# Substitutions in a nanobody designed against a Halobacillus DUF3237 protein

Target, a DUF3237 domain-containing protein from Halobacillus: MSRTISRGNNLIFHTDPGGQTIRAGKWVDVTKSYPDGINVSPFYTIRVFGGNRVVSEGPVTFKLIMKIDQVSFLMLDTITVSPGEQFTKTYDVPGTGLAIKAEADVGGGIDAVDVAVFGYKF

Starting nanobody (VHH): QVQLVESGGGLVQAGGSLRLSCAASGRISIINVMGWFRRAPGKEREFVATIAWIGDETFYTDSVKGRFTISRDHAKNTVSLQMNSLRPEDTAVYYCAALRRFTRGGKYTKYYYWGQGTRVTVSA

Backbone model:
């Protein structure tokens, strides 16, 4: 399934075109290049895209974590996506940073996912 | 219920090419994805490439992108791996794999069928 990534001023994060890989039984911080999470404080709402590629071996669970302040975090959502499927969800922004983690079920192979985040002012 | 037989391995000098083939038989209709894994001596099996059985999607491990090409032939029920610009670190036993995915009773199940492997040796 192909996805469209906007080049406008709304797109604030996306994975590389080759996607993010996850080895079986492991997880990765998709947003690891942002130690404090993607800065979402300028936006009232965000839209998150997550896709699990058709060639992945199994379902992937995305955890969306919002940093409220230095010590407070909110599990914004947990979404499990089967191979070949995707989600899109919109959230009111209750904090300052968004981290996205992806976890692969146990197995012998690899999963591949794509993520994009859009921010909206007003 | 699915049998996989690899062929095409051998000895080749660095920079050379090999084409691996995997013949699938049995209940092919239950297979979602096919691919190749490899195991170098003393190392764990690692992913190389996959192809969706229906559609065109492929996926490769980073170390082989641009050098290896996976393809399938529905008429012959085969999956092939064209390996170009081979390097000594590509030396391994290469295994064909077929993946069946399904949900039963709310449980997501993954099952791999494996071939016996074909040896590829790349000399300096």
């Amino acid at each position: 399934m192909s996805r469209t990534i906007s080049r406008g001023n709304n797109l604030i994060f996306h994975t590389d075109p080759g996607g993010q890989t996850i080895r079986a039984g492991k997880w990765v911080d998709v947003t690891k290049s942002y130690p404090d999470g993607i800065n979402v404080s300028p936006f009232y709402t965000i839209r998150v895209f997550g896709g699990n590629r058709v060639v992945s071996e199994g379902p992937v669970t995305f955890k969306l974590i919002m940093k409220i302040d230095q010590v407070s975090f909110l599990m914004l959502d947990t979404i499990t996506v089967s191979p070949g499927e995707q989600f899109t969800k919109t959230y009111d922004v209750p904090g300052t940073g968004l981290a996205i983690k992806a976890e692969a079920d146990v197995g012998g192979g690899i999963d591949a996912v794509d993520v994009a985040v859009f921010g909206y002012k007003f | 219920q699915v049998q996989l037989v690899e062929s095409g391995g051998g000895l080749v000098q660095a920079g050379g090419s090999l084409r691996l083939s995997c013949a699938a038989s049995g209940r092919i209709s239950i297979i979602n994805v096919m691919g190749w894994f490899r195991r170098a001596p003393g190392k764990e099996r690692e992913f190389v490439a996959t192809i969706a059985w229906i559609g065109d999607e492929t996926f490769y491990t980073d170390s082989v992108k641009g050098r290896f090409t996976i393809s399938r032939d529905h008429a012959k029920n085969t999956v092939s791996l064209q390996m170009n610009s081979l390097r000594p670190e590509d030396t391994a036993v290469y295994y064909c794999a077929a993946l069946r995915r399904f949900t039963r009773g709310g449980k997501y199940t993954k099952y791999y069928y494996w071939g016996q492997g074909t040896r590829v040796t790349v000399s300096a």

Residues are numbered sequentially along each chain, not by an antibody scheme, and both chains have a Glu57. All structures and outcomes here came from computation, so the verdicts reflect predicted interface quality and not measured affinity.

The site centred on the target loop from Arg53 to Pro59, together with Pro83, Thr21 and the loop and strand from Asp105 to Ala112. In the starting model, the binder's CDR1 and CDR2 gathered around target Val55, while CDR3 surrounded target Glu57. Framework residues Phe37 and Phe47 rested against target Gly109 and Ile110, respectively. Each variant was compared with the baseline, the best design up to that point.

## Ile28Thr

Binder Ile28, in CDR1, had no persistent contact with the target. Replacing it with the smaller, polar threonine was predicted to be tolerated, with no clear change in binding. Thr28 also stayed off the target, which probably explains the indifference. The substitution was not kept.

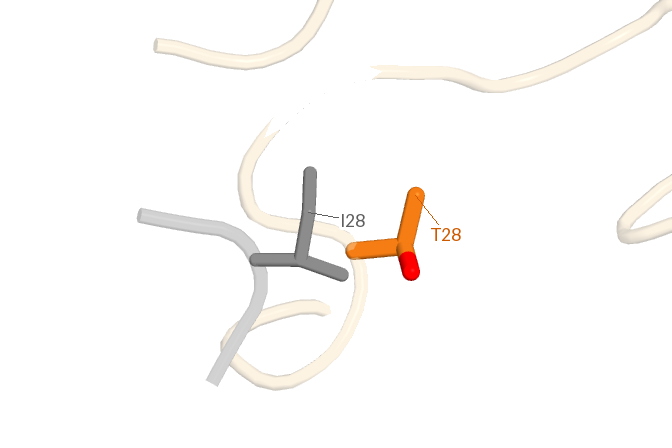
Ile28Thr, with the old side chain gray and the new one orange; target residues, blue in close-ups, are too distant to appear here. Each close-up shows one of several predicted models, with close polar atoms joined by dashes; the discussion ignores those that don't recur across predictions.

## Thr50Lys/Lys110Arg/Tyr112Thr

Binder Thr50, in CDR2, only grazed target Val55. In CDR3, Lys110 formed a salt bridge with target Glu57 and a hydrogen bond to the backbone of target Val106, while Tyr112 lay against the same glutamate and hydrogen-bonded to it.

The triple variant was a poorer predicted binder and was dropped. It could not be placed reliably on the target, so its contacts were unknown. Disturbing the partners of target Glu57 is a plausible cause, although no single substitution could be blamed.

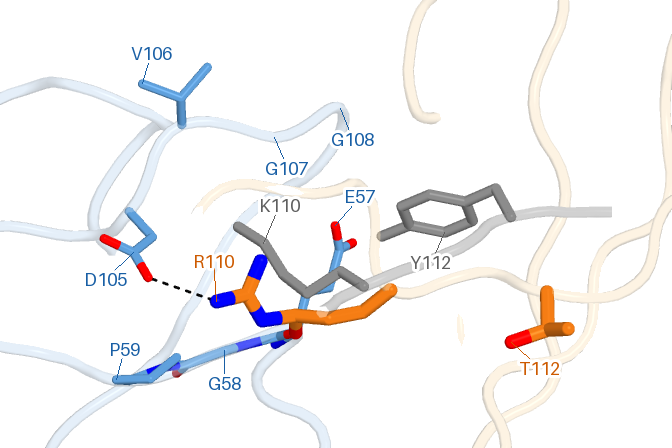
Lys110Arg and Tyr112Thr beside target Glu57 to Pro59 and Asp105 to Gly108.

## Phe59Leu

The ring of binder Phe59, in CDR2, sat against target Thr21, Val55 and Ala112. Leucine in its place was predicted to improve binding, and this variant became the baseline.

Leu59 kept Val55 and Ala112 but exchanged Thr21 for Ile110. Nearby, binder Glu57 gained a hydrogen bond to the backbone of target Val55. A branched aliphatic side chain may fit this hydrophobic patch better than a flat ring, letting CDR2 settle against the target loop.

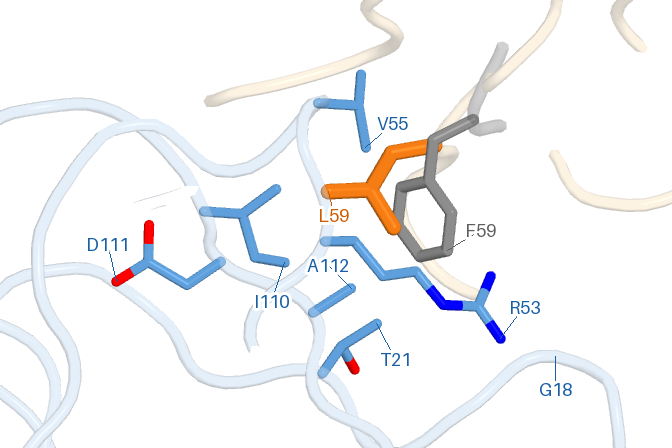
Phe59Leu among target residues including Thr21, Val55, Ile110 and Ala112.

## Thr58Asn

Binder Thr58, in CDR2, made only glancing contact with target Val55. With asparagine there, predicted binding was essentially unchanged. Asn58 brushed Val55 just as lightly, suggesting that either neutral polar side chain could serve at this margin. The baseline retained threonine.

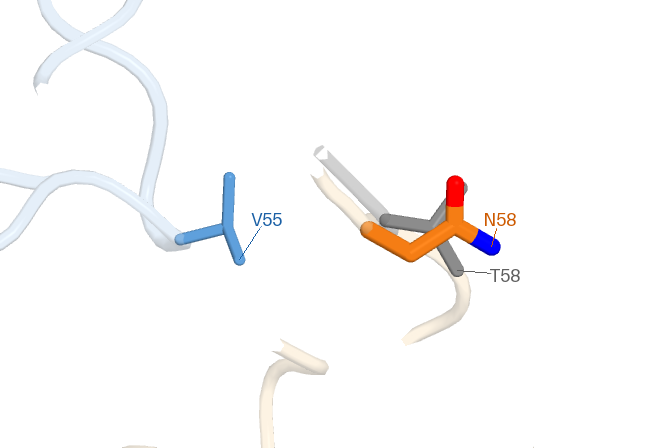
Thr58Asn next to target Val55.

## Val33Thr

Binder Val33, in CDR1, leaned on target Val55. Threonine has nearly the same shape, with a hydroxyl in place of a methyl group. The substitution brought a predicted gain and was carried forward.

Thr33 still met Val55. Elsewhere, binder Phe47 gained contact with target Gly109, and binder Lys110 formed a salt bridge with target Asp105. The benefit may have come from a small shift in how the nanobody sat, since the contact at position 33 did not itself explain it.

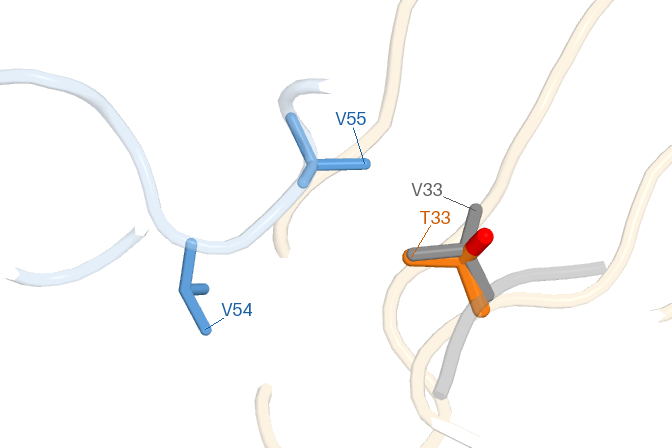
Val33Thr with target Val54 and Val55.

## Tyr111Glu

Binder Tyr111 lay between Lys110 and Tyr112 in CDR3 but had no lasting target contact of its own. Glutamate here was predicted to be tolerated, without a clear advantage. Glu111 likewise stayed out of the interface, which presumably made the added charge harmless. Binder Thr50 came to rest against target Val55, but the baseline was left as it was.

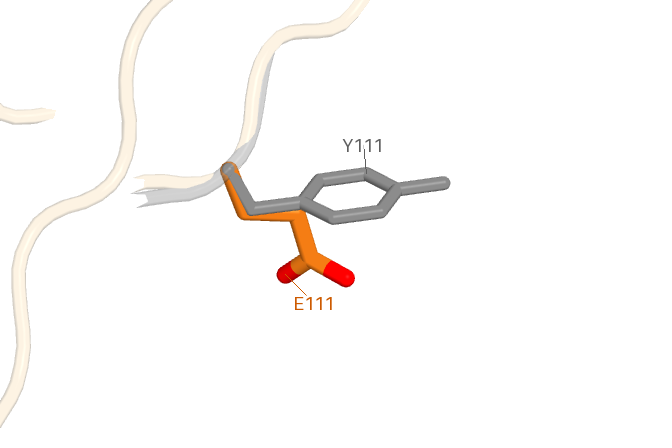
Tyr111Glu, with no target residue near enough to be drawn.

## Ile28Thr with Thr33 and Leu59 in place

The CDR1 substitution was repeated on the updated baseline, where binder Ile28 still did not engage the target. Predicted binding again stayed level. Thr28 found no steady partner in this background either, and it was not adopted.

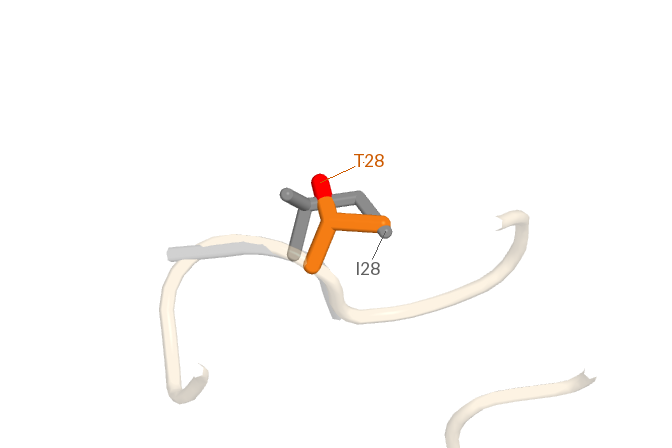
Ile28Thr, with no target residue within drawing distance.

## Met34Val/Ile51Val/Ile54Ser

Binder Met34 in CDR1 and Ile54 in CDR2 had no stable target contacts, and Ile51 in CDR2 only skimmed target Val55. Making all three smaller was predicted to be advantageous, and the set entered the baseline.

Val34 and Ser54 remained off the target, and Val51 was as marginal as its predecessor, so the contacts did not account for the gain. Altered packing beneath the loops or the loss of an exposed hydrophobic side chain might have helped, but the contributions were not separated.

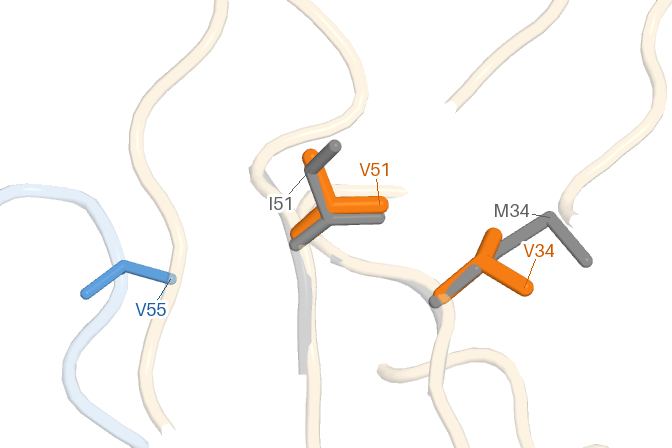
Ile51Val and Met34Val, shown with target Val55.

## Glu57Thr

In this baseline, binder Glu57 in CDR2 lay along target Arg53, Val54 and Val55. It formed a salt bridge with the arginine and hydrogen bonds to the backbone of the valines. Threonine was predicted to impair binding and was rejected.

Thr57 still touched the valines but made none of those polar interactions. A short, neutral side chain probably lacked both the reach and the charge that suited this loop.

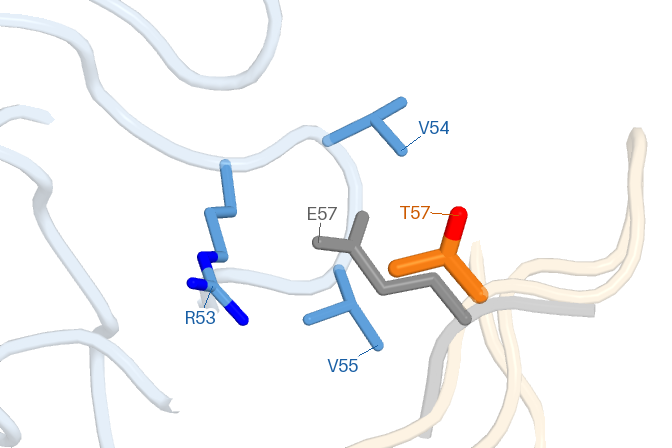
Binder Glu57Thr facing target Arg53, Val54 and Val55.

## Leu59Tyr

Binder Leu59 was nestled against target Val55, Ile110, Asp111 and Ala112. Changing it to tyrosine caused a large predicted loss, so leucine stayed.

Tyr59 hydrogen-bonded to target Thr21 and kept Val55 and Ala112, but gave up Ile110 and Asp111. Although binder Thr50 gained contact with target Val55, binder Phe47 lost target Gly109, binder Glu57 lost its bond to the Val55 backbone, and binder Lys110 lost its salt bridge to target Asp105. The bulky ring seems to have displaced the wider interface, at a cost its new hydrogen bond could not repay.

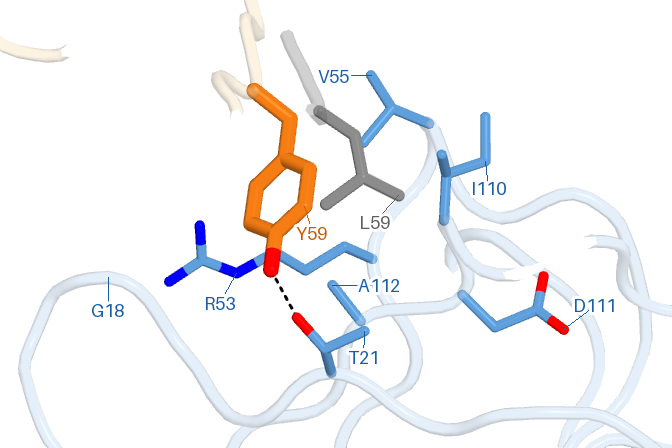
Leu59Tyr with target Thr21, Val55 and Ile110 to Ala112 among the residues drawn.

## Glu57Asp/Leu59Phe/Tyr112Asp

Binder Glu57 held target Arg53 and the adjoining backbone, Leu59 covered the patch around target Val55 and Ile110, and Tyr112 hydrogen-bonded to target Glu57. Replacing them together was predicted to be severely damaging, and the variant was discarded.

No dependable model of the complex emerged. Asp57 may have been too short, Phe59 too bulky, or Asp112 repelled by target Glu57, and this variant could not distinguish among those explanations.

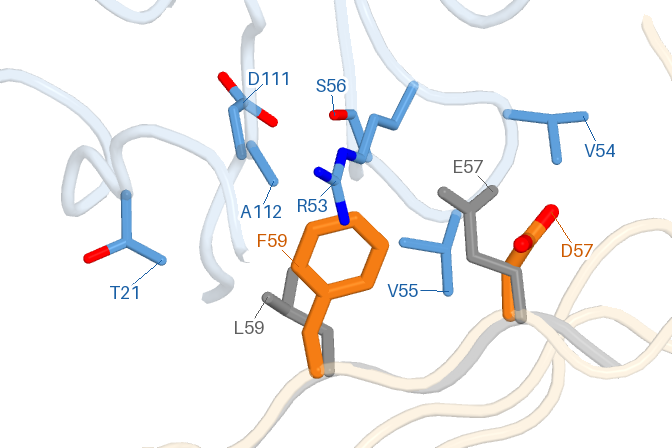
Glu57Asp and Leu59Phe laid onto the earlier design's pose, near target Thr21, Arg53 to Ser56, Asp111 and Ala112.

## Tyr112Ser

Binder Tyr112 offered target Glu57 both a packing surface and a hydrogen bond. With serine as the only change, the nanobody was a far poorer predicted binder, and tyrosine was retained.

The variant's position on the target was too uncertain to assign contacts. Serine keeps a hydroxyl but holds it much closer to the backbone, so the length and bulk of the tyrosine probably mattered. Both earlier combinations that removed Tyr112 were consistent with this reading.

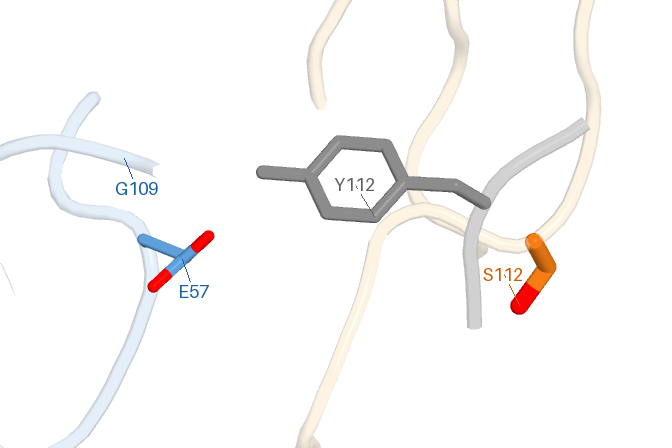
Tyr112Ser superimposed on the earlier design's pose, with target Glu57 and Gly109.

## Thr58Glu

Binder Thr58 still lay at the fringe of target Val55. Introducing glutamate gave a predicted loss, and the baseline stood. Glu58 made the same faint contact, leaving no visible cause. Since asparagine had been tolerated, the extra length or a second negative charge beside binder Glu57 may have been unfavorable.

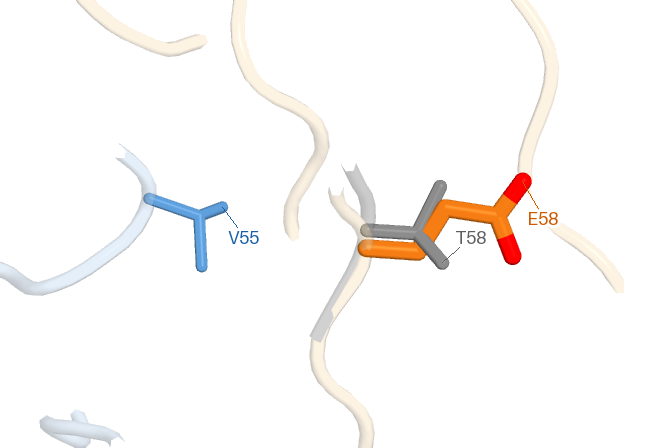
Thr58Glu alongside target Val55.

## Glu57Lys

This substitution reversed the charge of binder Glu57, the partner of target Arg53 and of the Val54 and Val55 backbone. It was predicted to be damaging and was not kept.

Lys57 touched only Val54. Repulsion from Arg53 may have contributed, but neutral threonine had also fared poorly, so loss of the carboxylate's interactions is the simpler shared explanation.

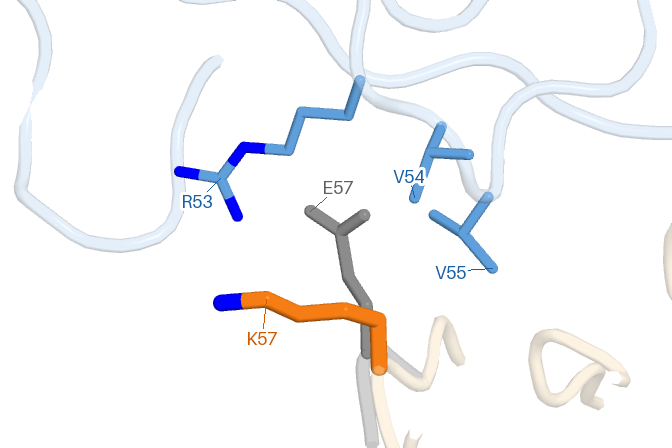
Binder Glu57Lys beside target Arg53, Val54 and Val55.

## Thr33Ala/Leu59Phe/Arg104Leu

Binder Thr33 and Leu59 both contacted target Val55, and Leu59 also reached target Ile110 to Ala112. Arg104, in CDR3, had no regular target partner. The combination was predicted to impair binding greatly and was set aside.

Ala33 still met Val55, and Leu104 stayed clear of the target. Phe59 kept Ile110 and Ala112 but left Val55 and Asp111 for target Gly18, Gly19 and Thr21. New contacts linked binder Thr50, Thr58 and Arg101 to target Val55, Arg53 and Glu57, respectively. Meanwhile, binder Phe37, Phe47 and Glu57 lost their packing against target Gly108, Gly109 and Val55, in that order. A ring at position 59 may again have shifted the binder, though the other substitutions could have shared responsibility.

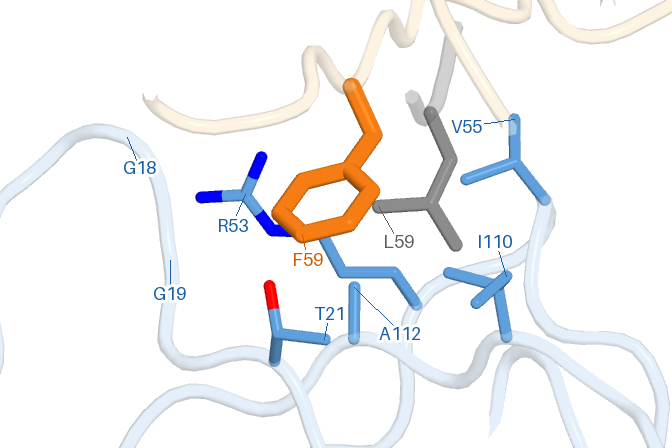
Leu59Phe amid target residues including Gly18, Gly19, Thr21, Val55, Ile110 and Ala112.

## The final design and what the target favors

Best design overall: QVQLVESGGGLVQAGGSLRLSCAASGRISIINTVGWFRRAPGKEREFVATVAWSGDETLYTDSVKGRFTISRDHAKNTVSLQMNSLRPEDTAVYYCAALRRFTRGGKYTKYYYWGQGTRVTVSA

It carried Val33Thr/Met34Val/Ile51Val/Ile54Ser/Phe59Leu and was a far better predicted binder than the starting nanobody, with a confidently modelled interface.

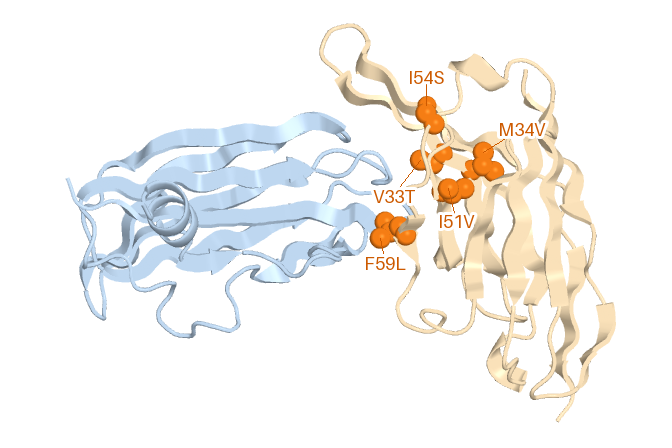
The final complex, with the target pale blue, the binder pale orange and side chains that differ from the start as orange spheres.

Around target Val55, the predictions favored leucine at binder position 59, spanning to target Ile110 and Ala112, and threonine over valine at 33. They favored glutamate at binder position 57, where it paired with target Arg53 and bonded to the loop backbone. The smaller residues at binder positions 34, 51 and 54 were supported only as a group.

Around target Glu57, the predictions favored tyrosine at binder position 112 for packing and hydrogen bonding. Binder Lys110 bridged target Glu57 and Asp105, while binder Leu99, Arg101, Tyr108, Phe37 and Phe47 completed the interface, although none of these was varied alone.

On the binder, the predictions argued against an aromatic ring at 59, losing the carboxylate at 57, a short side chain at 112 and glutamate at 58. The substitutions tried at 28 and 111, both outside the interface, made little predicted difference.